Q: What is the target, and where is its site?

A: It is an SseB C-terminal domain-containing protein from Pseudomonadaceae, possibly a single domain of it. The site spans several strands, the neighbouring loops and helices, and the N-terminal segment.

Q: Here is the target: MSSTIHSTHYADSPDLALAALRHPTLEQALSSACAQLAVREAYLAALRDPAIGPQPRLLLAISGADVRGQRRLAALVAELLPDEVELDLIELADDNLSRAVRERCQAFYCA

And here is the starting 93-residue minibinder: HLKLFAAYSKLTDVKGNTYTAMFFQPYDEDDDEDEYEVELSGAAFKDDGSGEYVILDVYAYTKKIDKNTIEADAKIYDEDGNFMDEATFTLTR

Modelled complex:
């Protein structure tokens, strides 16, 4: 029996693993907010960095929103999440993590 | 009002590889039902430090125990429908 196994080895952090996360209910809850906050694109992923700890973390990667919009979106996500889940929010940029996000994940929101 | 519950669990696939997995269940606090058959989403990272991971499709029977606790009995598959593991776990918030 073969499983689909993905490998995420991107340059700036060889131990950092990035898994596409599909969560339709969370994506729906956030999409309306993304439209109102001028988000251009948004992605969810699971992120594991053994240097930080063994537990995966949730990654929200966005483009288009200004700092105020980013803070508001992060606050909405934090309100939904259990206390034990760590959230990383990043602004997509011209860097290796952002390229990995766009290559490996499917945007749950595009303007 | 929507809230998420989460669980972390160890999984072992049919080949004996071990993973650390993260699962989420959304829950509408206004819902009267405490028991569900649900499809959950998650991701599992291989424990060998390789950076390998599996996207999970999880079919679970869940029971809300209290406002912060859901217990789940689940069959866990990869995104292609191949069986990985069975597990019981507790989702919390």
């Amino acid at each position: 029996m073969s499983s689909t196994i993905h490998s995420t080895h991107y340059a700036d952090s060889p131990d950092l693993a990035l898994a596409a996360l599909r969560h339709p209910t969370l994506e729906q809850a956030l999409s309306s907010a993304c439209a109102q906050l001028a988000v251009r694109e948004a992605y969810l992923a699971a992120l594991r960095d053994p240097a930080i700890g063994p537990q995966p973390r949730l990654l929200l990667a966005i483009s288009g929103a200004d700092v105020r919009g980013q803070r508001r979106l992060a606050a909405l996500v934090a309100e939904l999440l259990p206390d034990e889940v760590e959230l990383d929010l990043i602004e997509l940029a011209d860097d290796n993590l952002s390229r990995a996000v766009r290559e490996r994940c499917q945007a749950f929101y595009c303007a | 009002h929507l809230k998420l519950f989460a669980a972390y669990s160890k999984l072992t696939d049919v080949k004996g590889n071990t993973y650390t997995a993260m699962f989420f269940q959304p829950y509408d606090e206004d819902d009267d039902e405490d028991e569900y058959e649900v499809e959950l989403s998650g991701a599992a990272f291989k424990d060998d430090g390789s950076g390998e991971y599996v996207i999970l499709d999880v079919y679970a029977y869940t029971k809300k125990i209290d406002k912060n606790t859901i217990e789940a009995d689940a069959k866990i598959y990869d995104e292609d429908g191949n069986f990985m593991d069975e597990a019981t776990f507790t989702l919390t918030r």

What kind of evidence is there?

A: Every structure and change in binding is a computed prediction, not a measurement. Each design is built on, and compared with, the best so far, called the incumbent.

Q: What do Asp47Glu and Tyr53Phe do in the binder?

A: They are predicted to impair binding severely. Tyr53, on strand 4, pairs backbones with target His6 and touches target Thr8. Phenylalanine loses both contacts, keeping only target Leu18 and Ala19. Loop residue 47 also loses its faint contact with target Arg48.

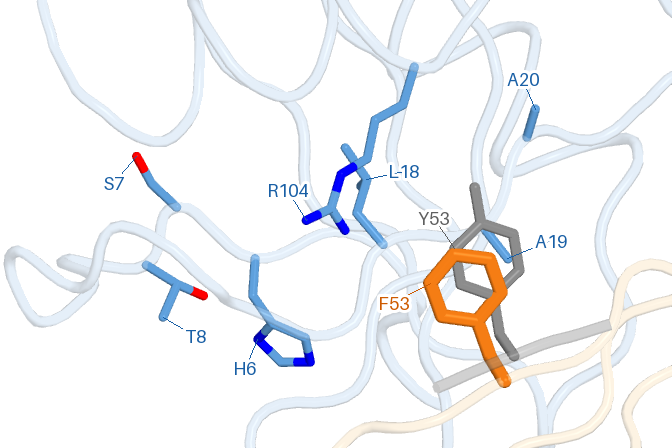
Tyr53Phe near target His6, Thr8, Leu18 and Ala19, with the old side chain gray, the new one orange and target residues blue. These views use one predicted model apiece and draw its polar contacts as dashes; a bond that most other predictions lack is treated as absent in the text.

Q: And Tyr53Phe with Phe45Trp?

A: Predicted affinity is far lower. On strand 3, tryptophan keeps the contacts of Phe45 and adds a hydrogen bond to the backbone of target Ala17. However, Phe53 again lets go of target His6 and Thr8, a plausible cost.

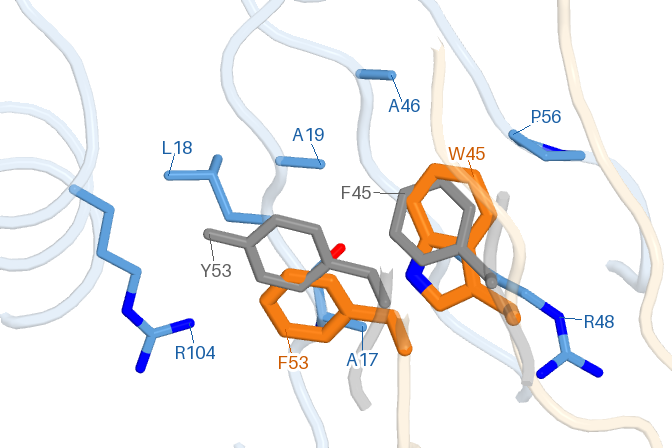
Phe45Trp and Tyr53Phe beside target Ala17, Leu18, Ala19 and Arg48.

Q: What about Gly51Asp with Ile55Ser?

A: The pair is predicted to improve binding, and this design becomes the incumbent. Loop residue 51 trades a backbone hydrogen bond with target Thr8 for contact with target Asp15. On strand 4, residue 55 exchanges nonpolar contact with target Ala19 and Ala20 for a hydrogen bond to the latter's backbone. Either replacement could be responsible.

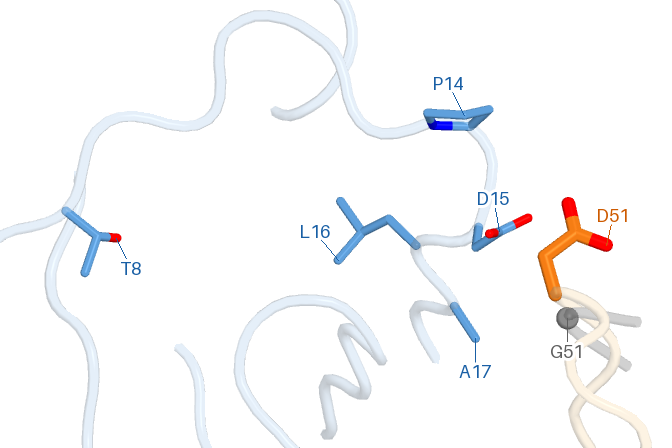
Gly51Asp with target Thr8, Asp15 and Ala17.

Q: How do Phe24Glu and Phe45Ser fare?

A: They underperform badly in silico. Phe24, on strand 2, rests against target Leu58 and Val85, while Phe45 covers a patch including target Ala17, Ala46 and Pro56. Polar side chains probably suit these surfaces poorly, but the complex cannot be modelled reliably, so the new contacts are unknown.

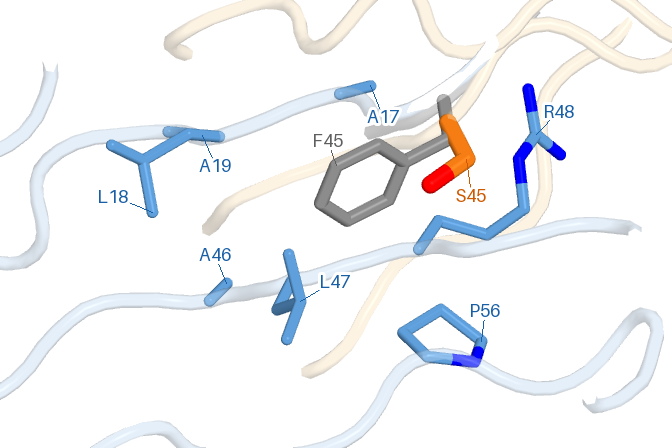
Phe45Ser, laid onto the earlier design's pose, near target Ala17, Ala46 and Pro56.

Q: Leu2Lys and Phe5Leu, on strand 1?

A: They are predicted to be strongly deleterious. Lysine gives up the leucine's contact with target Thr25, and binder Arg93 loses target Leu80 and Pro82. Residue 5 only grazes target Pro82 either way.

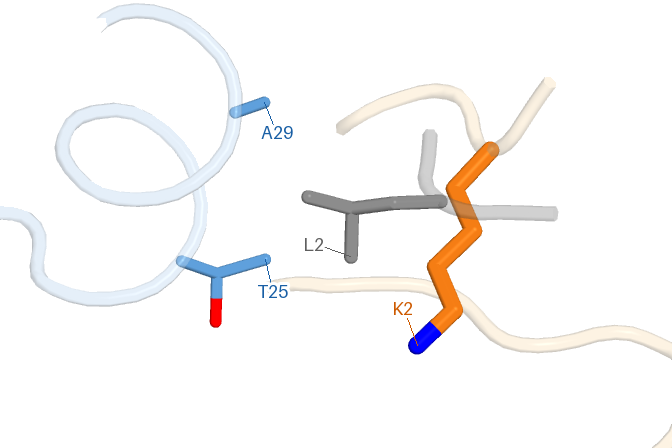
Leu2Lys beside target Thr25 and Ala29.

Q: What follows from Ala6Val with Glu39Asp?

A: Predicted affinity is lower. On strand 1, valine reaches target Val85 as well as Pro82, but binder Phe24 loses that same Val85, suggesting crowding. On strand 3, the shorter aspartate drops a salt bridge to target Arg22.

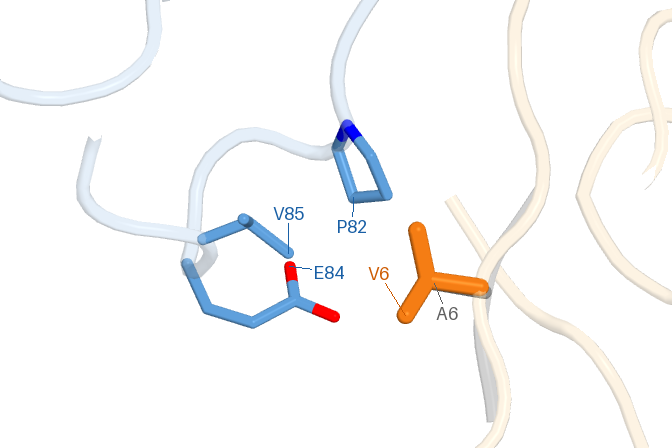
Ala6Val with target Pro82, Glu84 and Val85.

Q: And Lys3Glu with Phe24His?

A: That design is far inferior by the score. Histidine leaves target Leu58 and Val85 for target His23, perhaps being too polar for that hydrophobic patch. Residue 3 loses its hydrogen bond to the backbone of target Glu79.

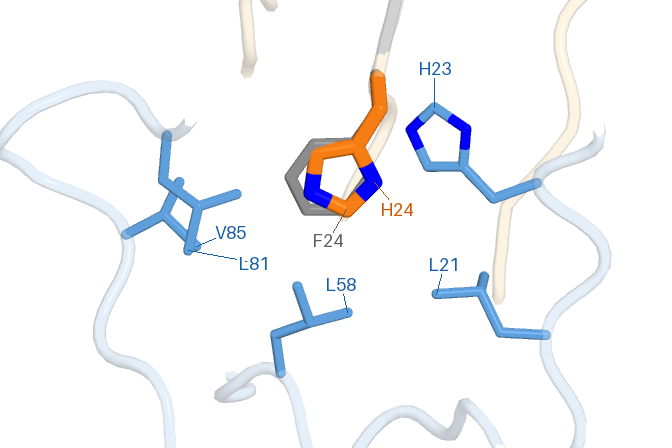
Phe24His among target His23, Leu58 and Val85.

Q: What about Leu4Ala and Phe5Val?

A: They are predicted to impair binding. Leu4 shares a backbone hydrogen bond with target Leu80, which alanine merely brushes, and residue 5 stays peripheral. The smaller side chains may hold strand 1 less firmly in place.

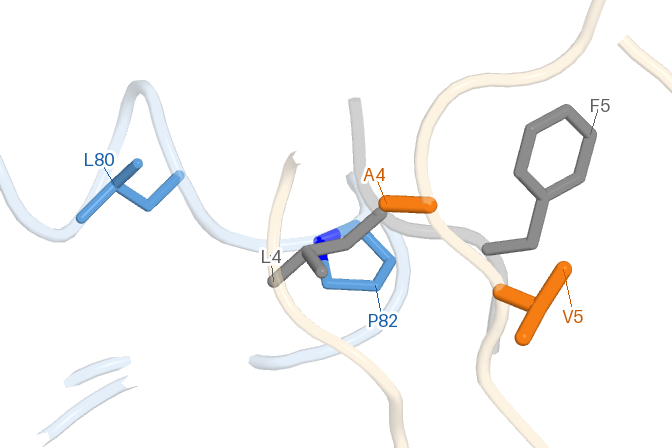
Leu4Ala and Phe5Val near target Leu80 and Pro82, with the old binder laid onto the new pose.

Q: Ala6Asp with Glu52Arg?

A: Predicted affinity is much lower. Where alanine sits against target Pro82, aspartate brings a negative charge near target Glu84, probably causing repulsion. Residue 52, on strand 4, hardly reaches target Arg48 in either form.

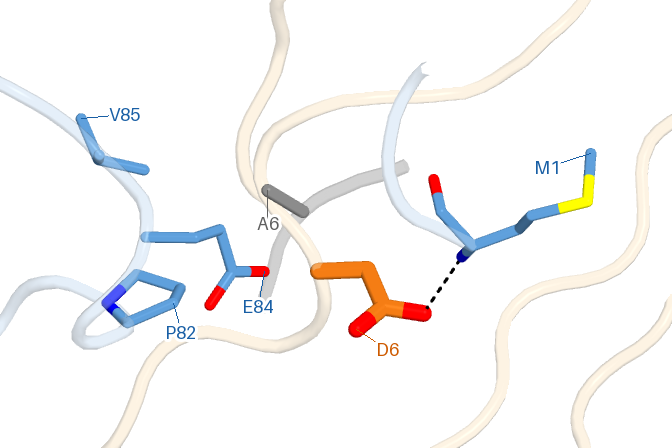
Ala6Asp near target Pro82 and Glu84.

Q: How about Leu2Gly with Ala6Leu?

A: In silico, this underperforms by a wide margin. Glycine gains a backbone hydrogen bond with target Leu81 but abandons target Thr25. Leu6 still meets target Pro82, yet binder Phe24 loses target Val85, as it does alongside Val6.

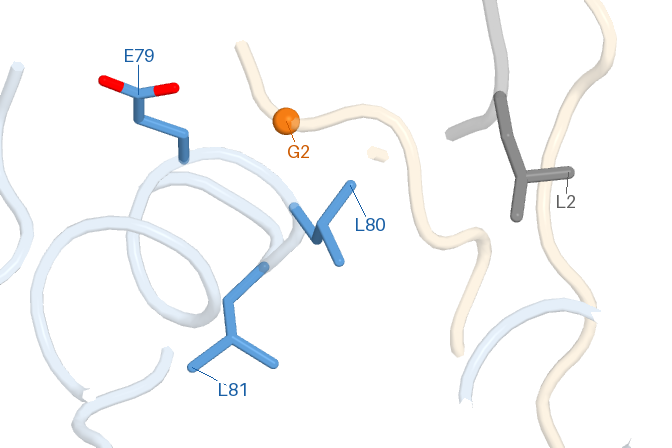
Leu2Gly near target Glu79, Leu80 and Leu81, with the old binder laid onto the new pose.

Q: And Phe24Asp with Ala43Pro?

A: The combination is predicted to be highly deleterious. Proline, on strand 3, settles against target Ala19, but Asp24 leaves target Leu58 and Val85 for His23, and the binder shifts. A carboxylate likely fits that nonpolar patch poorly.

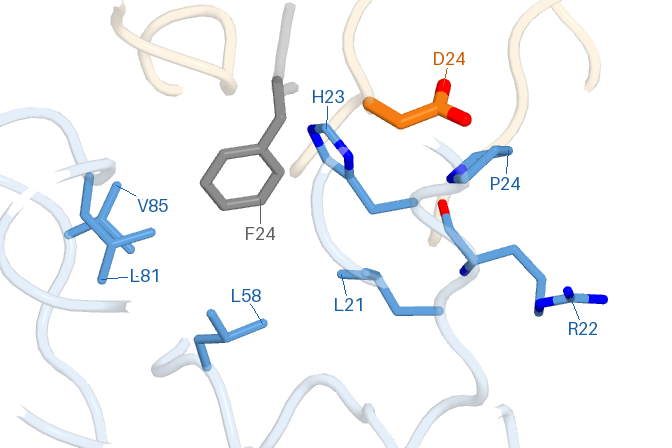
Phe24Asp among target His23, Leu58 and Val85.

Q: What do Tyr8Ile and Phe45Trp do?

A: They are predicted to impair binding. Tyr8, on strand 1, lies against target Gln55 and Pro56, which isoleucine scarcely reaches. Trp45 again bonds to the backbone of target Ala17, but loses target Ala19.

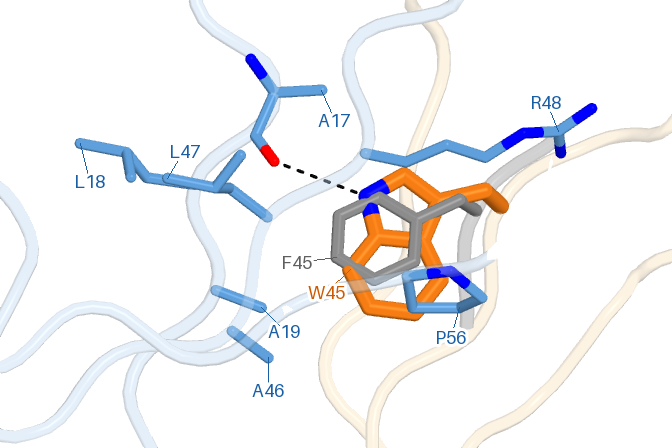
Phe45Trp with target Ala17, Ala19, Arg48 and Pro56.

Q: Ala43Pro with Ala87Leu?

A: This design outperforms the incumbent in silico and takes its place. Proline turns a glancing contact with target Ala19 into close packing, and binder Tyr8 gains a hydrogen bond to the backbone of target Pro56. Leu87, on strand 6, has no steady target contact but might act through the fold, so the credit cannot be assigned.

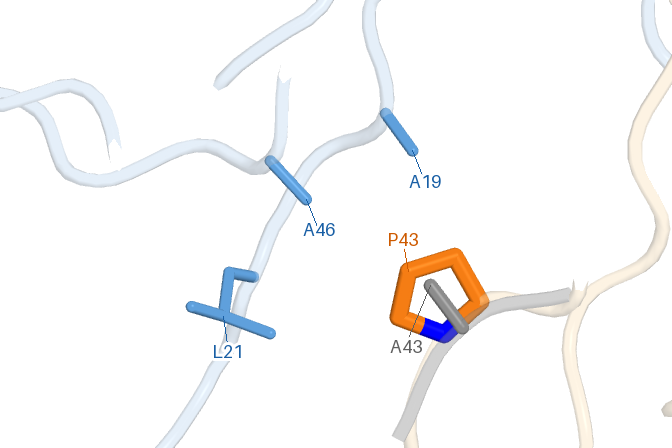
Ala43Pro beside target Ala19, Leu21 and Ala46.

Q: What about Lys3Phe with Tyr53Phe?

A: It is inferior by the score. Residue 3 loses its light touch on target Glu79 and Leu80. Phe53 forfeits hydrogen bonds to target His6 and Leu18, and binder Asp51 detaches from target Ser7 and Thr8. The tyrosine hydroxyl may help organize this whole region.

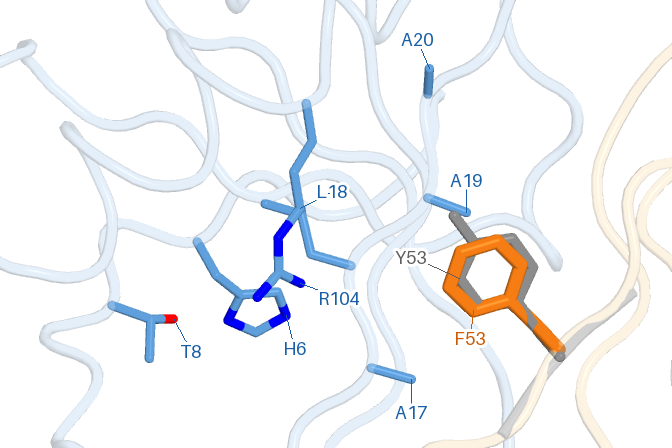
Tyr53Phe near target His6, Thr8, Leu18 and Arg104.

Q: And Ser55Ile with Ile76Leu?

A: They are predicted to be roughly neutral, so the incumbent stays. Residue 55 only skims target His6 in either form, and residue 76, on strand 5, makes no lasting target contact.

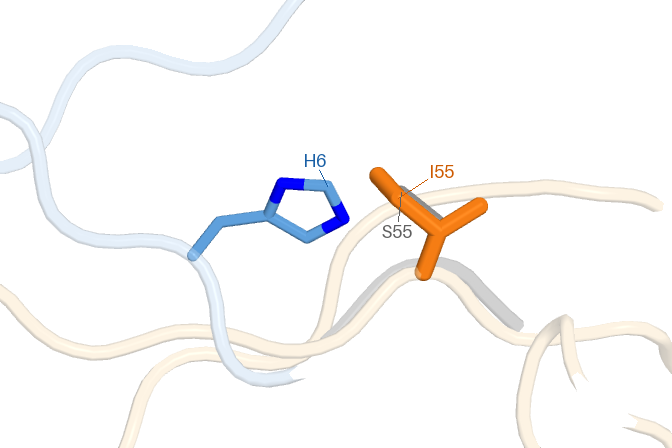
Ser55Ile beside target His6.

Q: And Ser55Ile with Met84Leu?

A: Predicted affinity is higher, making this the incumbent. Here Ile55 presses against target His6, and Leu84, on strand 6, grazes target Ser3. Binder Leu40 gains contact with target His23, and binder Ser41 pairs backbones with target Arg22. Given the previous design, isoleucine alone may not explain the gain.

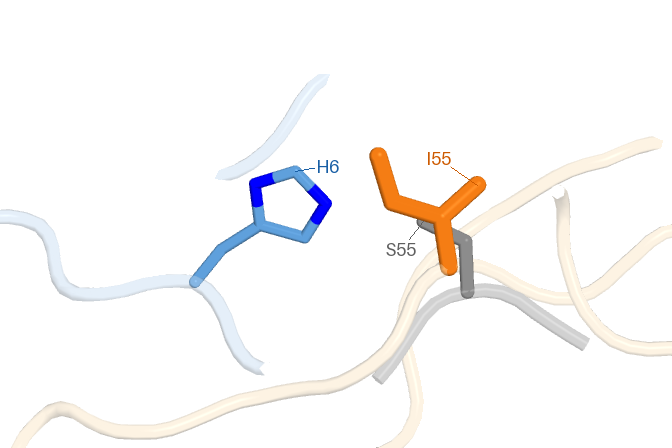
Ser55Ile with target His6.

Q: How do Ala6Pro and Ser41Lys fare?

A: They are predicted to impair binding greatly. Lys41 keeps the backbone bond with target Arg22, and Pro6 touches target Glu84 as well as Pro82. However, binder Tyr8 loses its packing against target Pro56, and binder Phe24 loses target Leu21. Lacking an amide hydrogen, proline may distort strand 1.

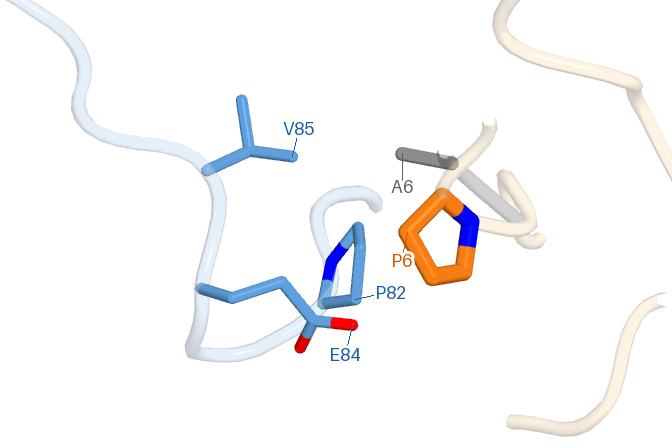
Ala6Pro near target Pro82, Glu84 and Val85.

Q: What about Tyr8Ile with Asp51Asn?

A: By the score, it is far inferior. Ile8 keeps its packing but loses the tyrosine's hydrogen bond to target Pro56. Asp51 hydrogen-bonds to target Ser7 and the backbone of Thr8 and His9, whereas asparagine turns to the backbone of target Asp15, and the pose shifts. The carboxylate may be the better acceptor for that N-terminal segment.

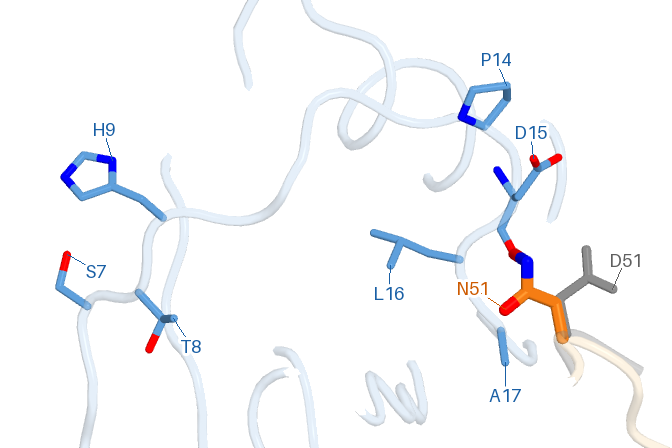
Asp51Asn among target Ser7, Thr8, His9 and Asp15.

Q: Which design is best overall?

A: It carries Ala43Pro, Gly51Asp, Met84Leu and Ala87Leu, with residue 55 back to isoleucine. Its predicted affinity is far higher than the starting design's, and its interface is modelled with confidence.

Its sequence is: HLKLFAAYSKLTDVKGNTYTAMFFQPYDEDDDEDEYEVELSGPAFKDDGSDEYVILDVYAYTKKIDKNTIEADAKIYDEDGNFLDELTFTLTR

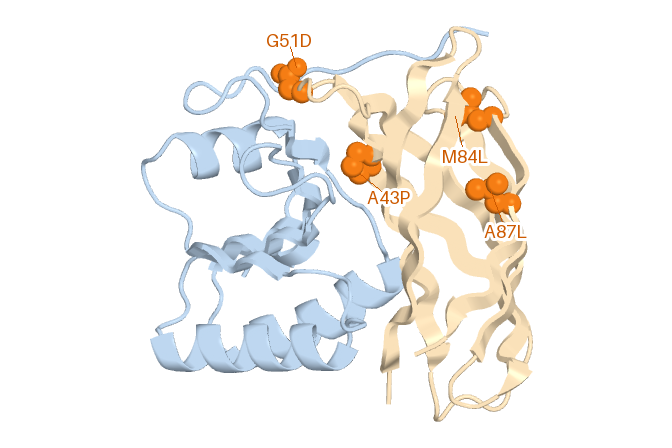
The final complex, with the target pale blue, the binder pale orange and side chains that differ from the start as orange spheres.

Q: What does this target want from a binder?

A: The predictions favor phenylalanine at binder position 24, against target Leu58 and Val85, and at 45, against target Ala17, Ala46 and Pro56. They favor tyrosines at 8 and 53, which both pack and hydrogen-bond, and aspartate at 51, facing the target's N-terminal segment. Along the binder's first strand they prefer leucines at 2 and 4 and a small alanine at 6. Proline at 43 and leucines at 84 and 87 accompany predicted gains.

They disfavor polar side chains at 24, serine or tryptophan at 45, phenylalanine at 53, isoleucine at 8, and bulk, negative charge or proline at 6. Because the replacements come in pairs, each single-position preference remains an inference.